# Side-chain replacements in a minibinder against a Kibdelosporangium response regulator

The target is a DNA-binding response regulator from Kibdelosporangium, possibly a single domain of it.

Target sequence: MNIVLADSHPIVRCGLKAMLAMAGGINVVADVDSGDAANTAIALHRPDILVIEVGELPAVRSVKDTAVIVFTTRDDEHAIRSAIQAGVRGYILKTADDTDIVRAIRSVAAGELIFGRPVAARLAGVFQPIEQPFATLTSRQRQVADLVAGGLGNNAIATRLGLTPKTVRNHISQILTTLGLPTRAELRRVAS

Starting sequence of the 82-residue binder: SEELRELLARFRSFRERVRREPLNQAMYMEFAKLQYRAMLIHVALGGNATEEDEELLREIMEISDELQPIFDRWAEEERRRQ

Computed backbone of the complex, before any changes:
Amino acid sequence: MNIVLADSHPIVRCGLKAMLAMAGGINVVADVDSGDAANTAIALHRPDILVIEVGELPAVRSVKDTAVIVFTTRDDEHAIRSAIQAGVRGYILKTADDTDIVRAIRSVAAGELIFGRPVAARLAGVFQPIEQPFATLTSRQRQVADLVAGGLGNNAIATRLGLTPKTVRNHISQILTTLGLPTRAELRRVAS
Amino acid sequence: SEELRELLARFRSFRERVRREPLNQAMYMEFAKLQYRAMLIHVALGGNATEEDEELLREIMEISDELQPIFDRWAEEERRRQ
Repeated sequence: MNIVLADSHPIVRCGLKAMLAMAGGINVVADVDSGDAANTAIALHRPDILVIEVGELPAVRSVKDTAVIVFTTRDDEHAIRSAIQAGVRGYILKTADDTDIVRAIRSVAAGELIFGRPVAARLAGVFQPIEQPFATLTSRQRQVADLVAGGLGNNAIATRLGLTPKTVRNHISQILTTLGLPTRAELRRVAS
Repeated sequence: SEELRELLARFRSFRERVRREPLNQAMYMEFAKLQYRAMLIHVALGGNATEEDEELLREIMEISDELQPIFDRWAEEERRRQ
């Protein structure tokens, strides 16, 4: 998969490229120092993912086929809310374990939303409890979400709904995307 | 910071090994780990970096920039042999 990195600090771009090279299977097609430069690199390279410092995010124009992951030191509620409202698919702290950004890149490429654990705690404060927590979901999505909230595993959900486990996993990914939630565990928390 | 002084010494020692020894996968991985460690220390310092810290990071990055093309060429040659 192809990615673009955007961060104003050369040492961050260098260190992240090095870590991604160690992981394998991830090709950094450009690294740039601003959101404006990221727009140019996205147009030229059509990457699968943009990894960007949150401070550079406002300059980035939305591109349908490029997912955005924020990689930042900022963990304040305002930065996280702004990034979610911009439609980012991941928010990872630079202080996180070295495997978290690699997992995030791979999971987002697979269609998942990924937020690190400290960010997930902030997300609980960003989303207000809703009276009908699954109101934005389709009927099938609500059925799956209710069973996840009840603690059922994917095989049990598949059996109960007459689906395959693969189809259940795809529904859960879509539910997390629709609700703006980072993990299955957060889906259970929101529903309770 | 003492961590940056130690890291700079490791970069200098590693640069000397690169000059004397044929490159291999273990050295390529060692280079990447040194570069990643530099990023982690930079992030940990945040806005609290002293002038000495910034000078140490500059020297580390100079060595990193010197070595990067050497390892890029080595990695390209390794891919062609496979």

All structures and binding effects described here come from computation, and none has been measured.

1. Carrying Y28L and M29I, the binder is predicted to bind much like the parent sequence. Both positions lie in its second helix. Y28 only grazes target A21, and leucine makes no lasting contact; M29 rests against target M22, which isoleucine scarcely reaches. These contacts appear to contribute little, and neither replacement is kept.

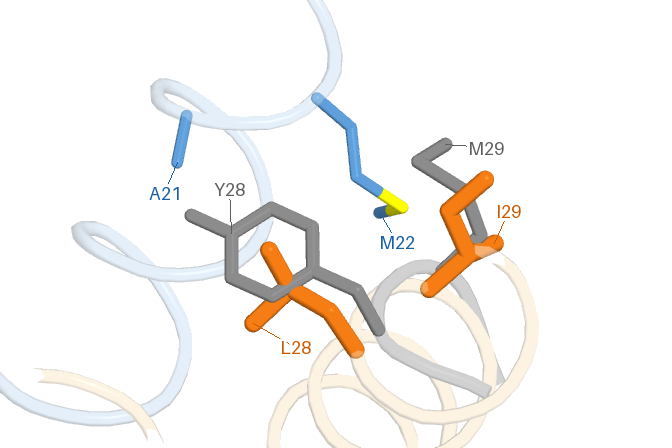
Y28L and M29I beside target A21 and M22, with old side chains in gray, new ones in orange and target residues in blue. Each close-up shows one of several predicted models, with close polar atoms joined by dashes; a bond that most other predictions lack is treated as absent in the text.

2. A first look at A32S suggests no effect on predicted binding. Serine, one turn further along the helix, meets target A18 and M22 just as alanine does. Its hydroxyl seems to be tolerated without adding anything, and the parent sequence stands.

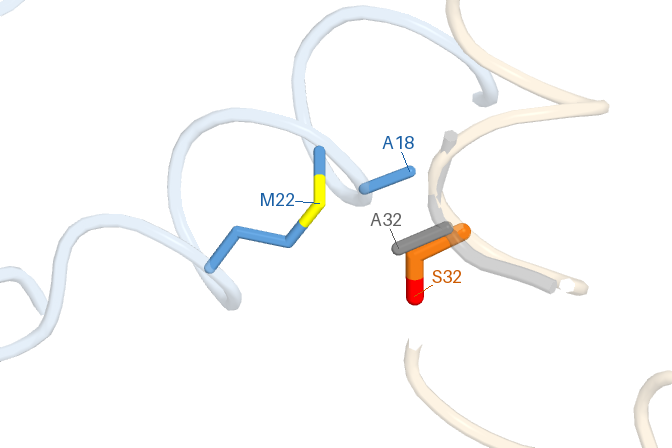
A32S with target A18 and M22.

3. With Q35E, computed binding deteriorates relative to the parent sequence. This second-helix position touches target C14 and A18 before and after, so the contacts alone do not explain the loss. A carboxylate may be costly to shield from water against such nonpolar neighbors. Glutamine stays.

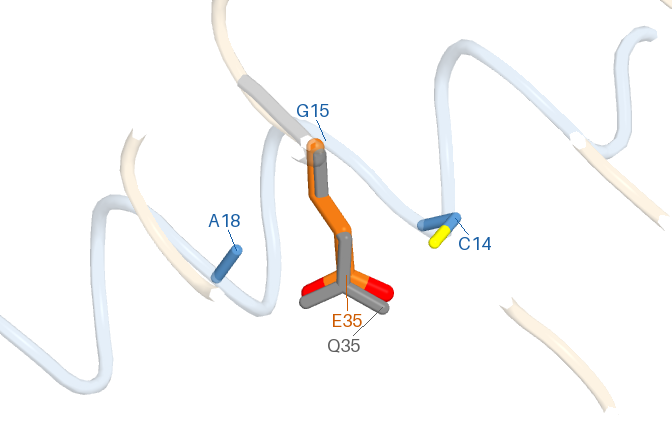
Q35E with target C14, G15 and A18.

4. The binder is altered by Y36E, and its modelled grip stays about as it was. Tyrosine, also in the second helix, lies against target M19 and D98, whereas glutamate retains only M19. Binder M39 also loses target F71. The tyrosine ring evidently does little in this background, but the mutant offers no gain and is set aside.

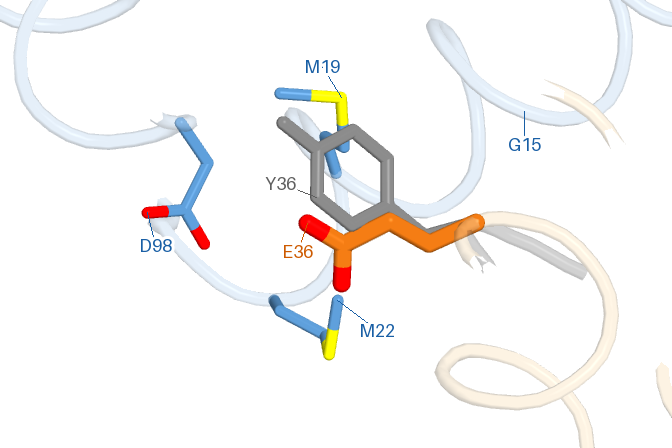
Y36E with target G15, M19, M22 and D98.

5. The replacement A32L makes the predicted hold far tighter. Leucine keeps target A18 and M22 and extends to A21. Elsewhere, binder Y36 gains target M22, and M61 in the binder's third helix gains target P10. Leucine probably fills a nonpolar space on the target helix that alanine and serine leave open. This mutant becomes the parent sequence.

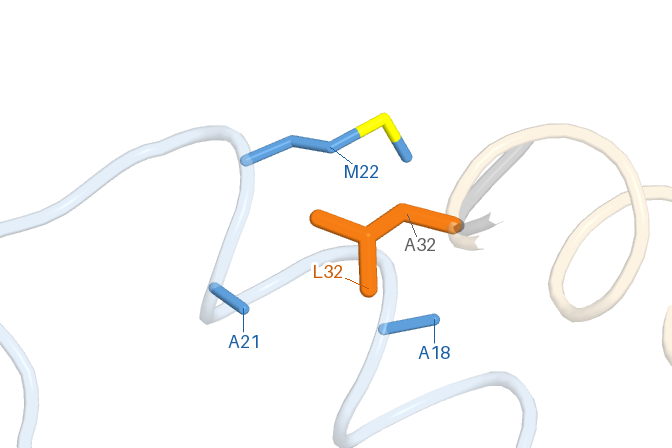
A32L with target A18, A21 and M22.

6. Against the parent sequence, V43F is predicted to lose on binding by a wide margin. Valine, further along the second helix, touches K94 in a target loop; phenylalanine also reaches target V12 and F71. The additional contact may reflect crowding by a rigid ring in a space suited to something smaller. Valine is retained.

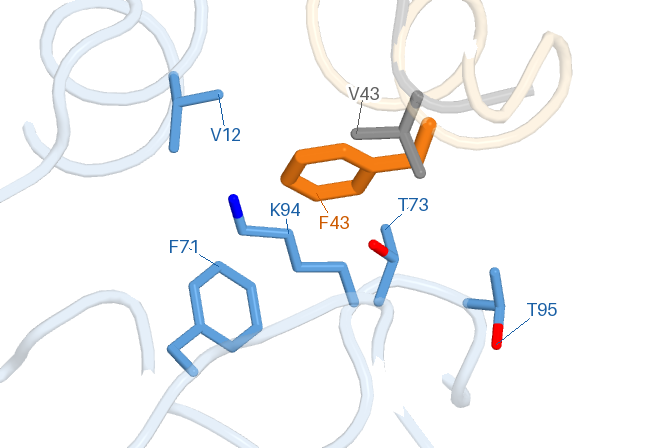
V43F with target V12, F71, T73, K94 and T95.

7. Carrying Y36W and L40K, the binder is expected to bind better than the parent sequence. Tryptophan keeps target M19 and exchanges M22 for G15, D98 and I101, while binder M39 loses target L16. One turn on, L40 has no persistent contact, but lysine hydrogen-bonds to the backbone of target K94 and A96. A broad ring can cover nonpolar surface and an amino group suits loop carbonyls, so either replacement could account for the gain. Both enter the parent sequence.

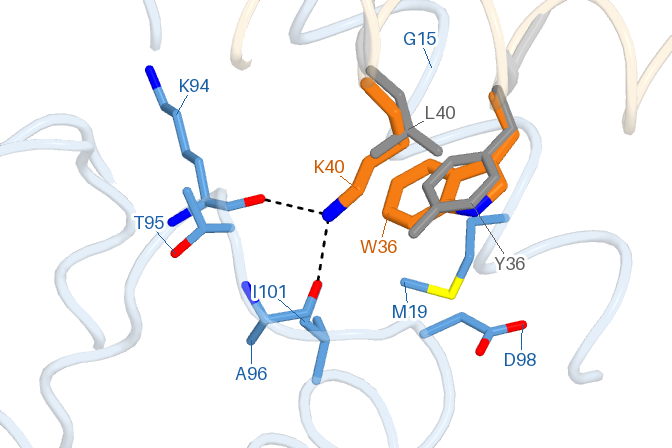
Y36W and L40K with target G15, M19, K94, T95, A96, D98 and I101.

8. On the prediction, M39F seems neutral for binding. Phenylalanine preserves methionine's contacts with target V12, G15 and F71 and adds K94. Binder V43 gains target T95, but W36 loses target I101. This central second-helix site appears to accept either hydrophobic side chain, and methionine remains.

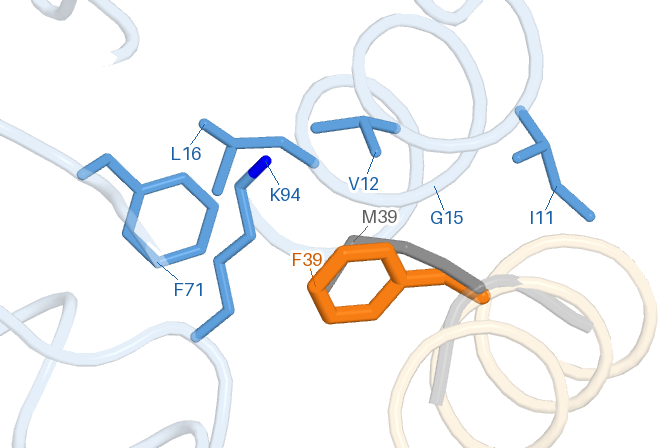
M39F with target I11, V12, G15, L16, F71 and K94.

9. With L57W, modelled binding falls below that of the parent sequence. Leucine, in the third helix, merely brushes target I11. Tryptophan settles against it, but binder A38 loses its own contact with I11. The large ring may displace existing packing, and it is not adopted.

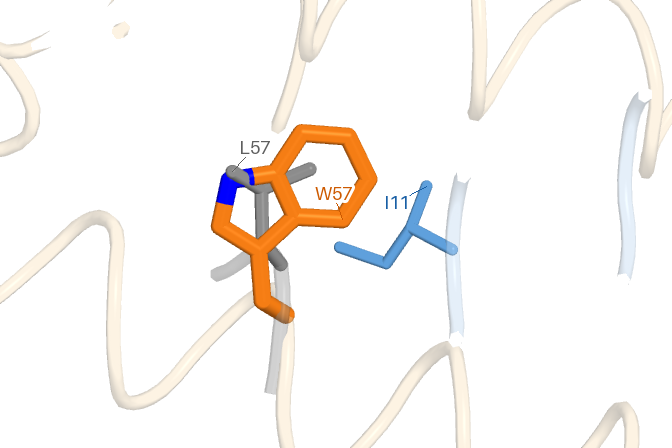
L57W with target I11.

10. The replacement L32I loosens the binder's predicted grip. Isoleucine still meets target A18 and M22 but misses A21, and binder K33 loses target M22. Because the two side chains are isomers, shape is the probable cause: leucine branches further from the backbone and also fits a helix more readily. Leucine is kept.

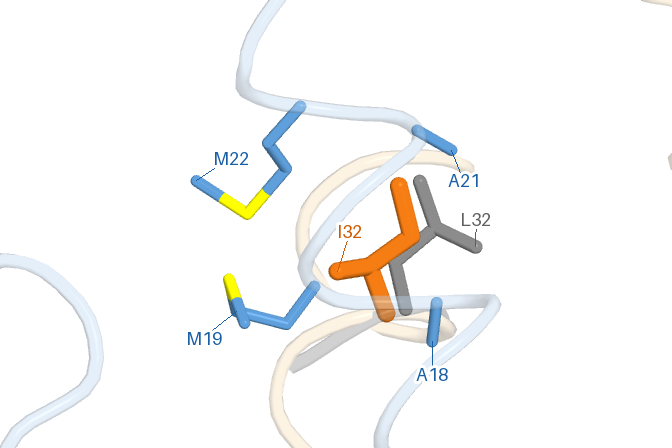
L32I with target A18, M19, A21 and M22.

11. The next change is W36K with V43E, and the computed hold is looser. K36 keeps target M19 and forms a salt bridge with D98 but gives up G15 and I101. E43 adds target V12 and forms a salt bridge with K94. Binder K40 also pairs with target D98, losing its bond to the K94 backbone, while binder M39 trades target F71 for L16. The new charge pairs apparently fail to repay what is lost, although the two effects cannot be separated. Both replacements are dropped.

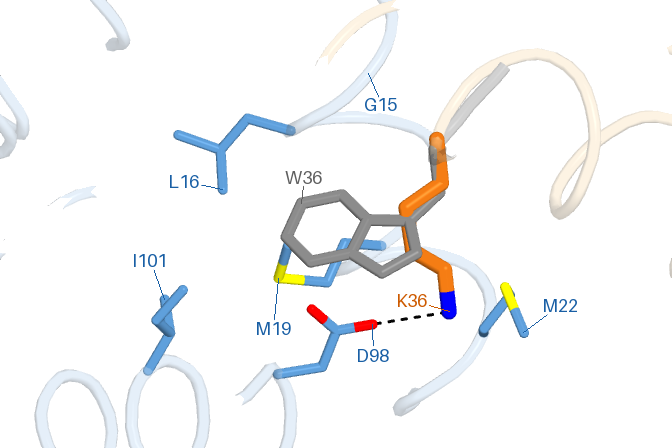
W36K with target G15, L16, M19, M22, D98 and I101.

12. Set against the parent sequence, the A38P mutant is predicted to bind less well. Proline touches target I11 as alanine does; binder L57 gains I11, and binder M61 loses target P10. Lacking an amide hydrogen, proline may distort the second helix where it faces the target. Alanine stays.

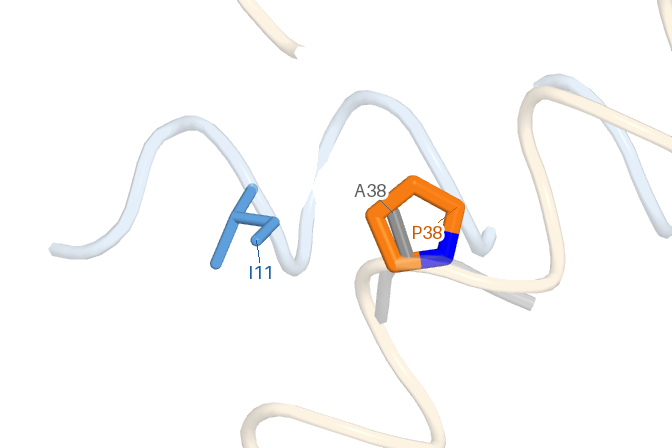
A38P with target I11.

13. Carrying K33I and L57F, the binder is predicted to bind far worse than the parent sequence. Position 33, in the second helix, contacts target M22 with either side chain. Phenylalanine lies more fully against target I11 than leucine does, and binder M39 gains target K94. These contacts do not account for the decline, though a ring at 57 may again be too bulky. Neither replacement is retained.

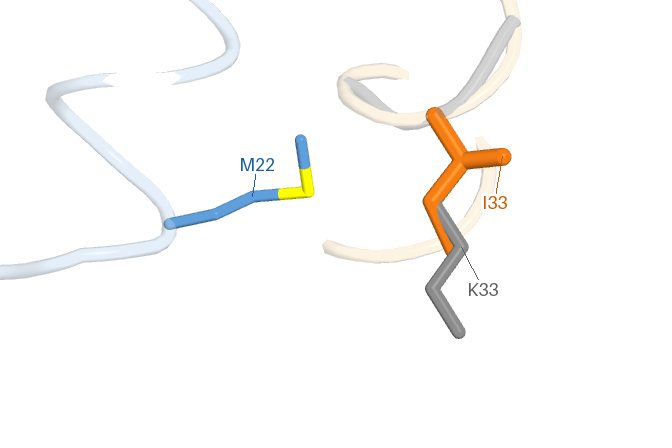
K33I with target M22.

14. The pairing of A38W and M39Y seems to hurt modelled binding. Tryptophan adds target C14 to I11, and binder L57 gains I11. Tyrosine keeps target V12, G15 and F71 and hydrogen-bonds to the K94 backbone. However, binder K40 loses its backbone bonds to target K94 and A96, and W36 loses target I101. Bulk at 38 or competition from the hydroxyl at 39 could be responsible. The parent sequence is unchanged.

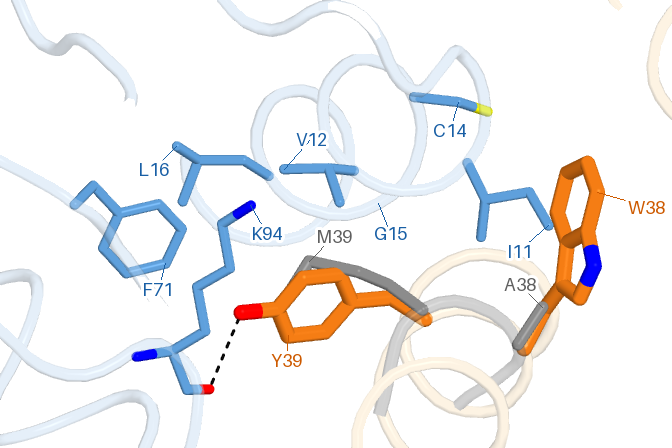
A38W and M39Y with target I11, V12, C14, G15, L16, F71 and K94.

15. With A38I and M39K, predicted binding deteriorates sharply. Isoleucine only skims target I11. Lysine keeps target G15 and F71, loses V12 and bonds to the K94 backbone. Binder K40 again leaves the target backbone, now for a salt bridge with D98, and W36 loses target I101. A charge in the nonpolar site at 39 is a plausible cost, but branching at 38 may contribute. The mutant is discarded.

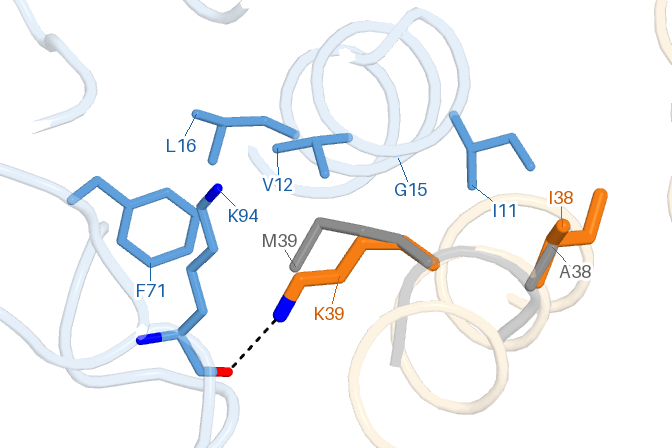
A38I and M39K with target I11, V12, G15, L16, F71 and K94.

16. The binder is altered by K33I and L57A, and its expected grip is loosened. Isoleucine still touches target M22, and alanine, like leucine, only grazes target I11, so the contacts offer no explanation. The decline is smaller than with K33I and L57F, suggesting that in this background alanine is less disruptive than a ring at 57. Neither replacement is carried forward.

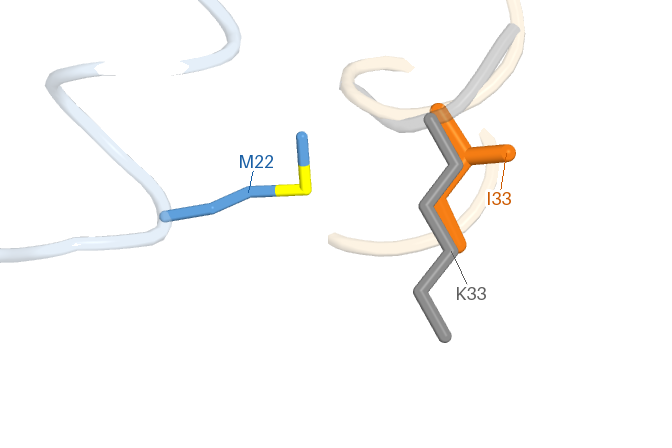
K33I with target M22.

17. The change K33I, made alone, gives a looser predicted hold. Contact with target M22 persists, leaving the cause uncertain; lysine's helix preference or its charge near the acidic target loop might matter. This replacement could explain the decline in mutant 16, while the steeper one in mutant 13 points to a further cost from L57F. Lysine stays.

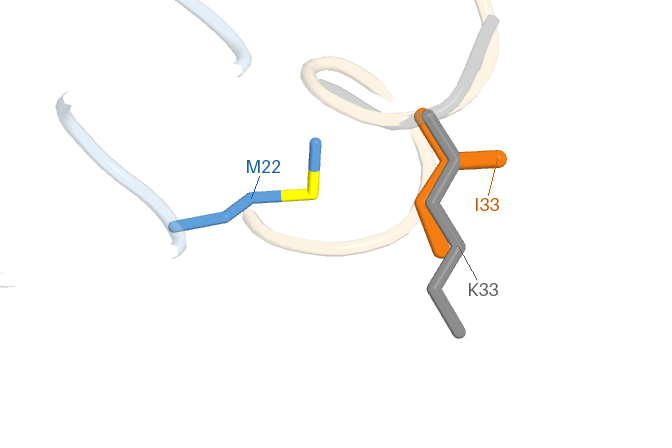
K33I with target M22.

The best design overall is mutant 7, which carries A32L, Y36W and L40K. It is predicted to bind far better than the starting design, and its interface is modelled with confidence.

Final sequence: SEELRELLARFRSFRERVRREPLNQAMYMEFLKLQWRAMKIHVALGGNATEEDEELLREIMEISDELQPIFDRWAEEERRRQ

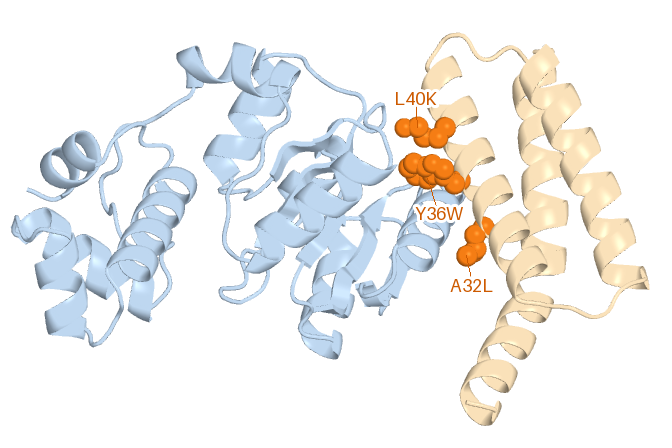
The final complex, with the target in pale blue, the binder in pale orange and side chains that differ from the start as orange spheres.

The predictions favor a binder helix laid along the target's nonpolar surface from P10 to M22, with polar anchoring at the neighboring loop. The clearest preference is for leucine at binder position 32, covering target A18, A21 and M22. Tryptophan at 36, over target G15, M19, D98 and I101, is favored together with lysine at 40, which bonds to the backbone of target K94 and A96. Position 39 suits methionine or phenylalanine against target V12, G15 and F71. Neutral glutamine is preferred to glutamate at 35, and lysine to isoleucine at 33. Compact A38 and V43 are best retained, while H42 and M61, never varied, complete the packing around target I11.

The predictions disfavor isoleucine at 32, proline at 38 and aromatic rings at 43 or 57. Larger residues at 38 combined with tyrosine or lysine at 39 also fare poorly, as does the charged combination of K36 and E43. New contacts and salt bridges bring no computed gain in the mutants where they come at the expense of the K40 backbone bonds.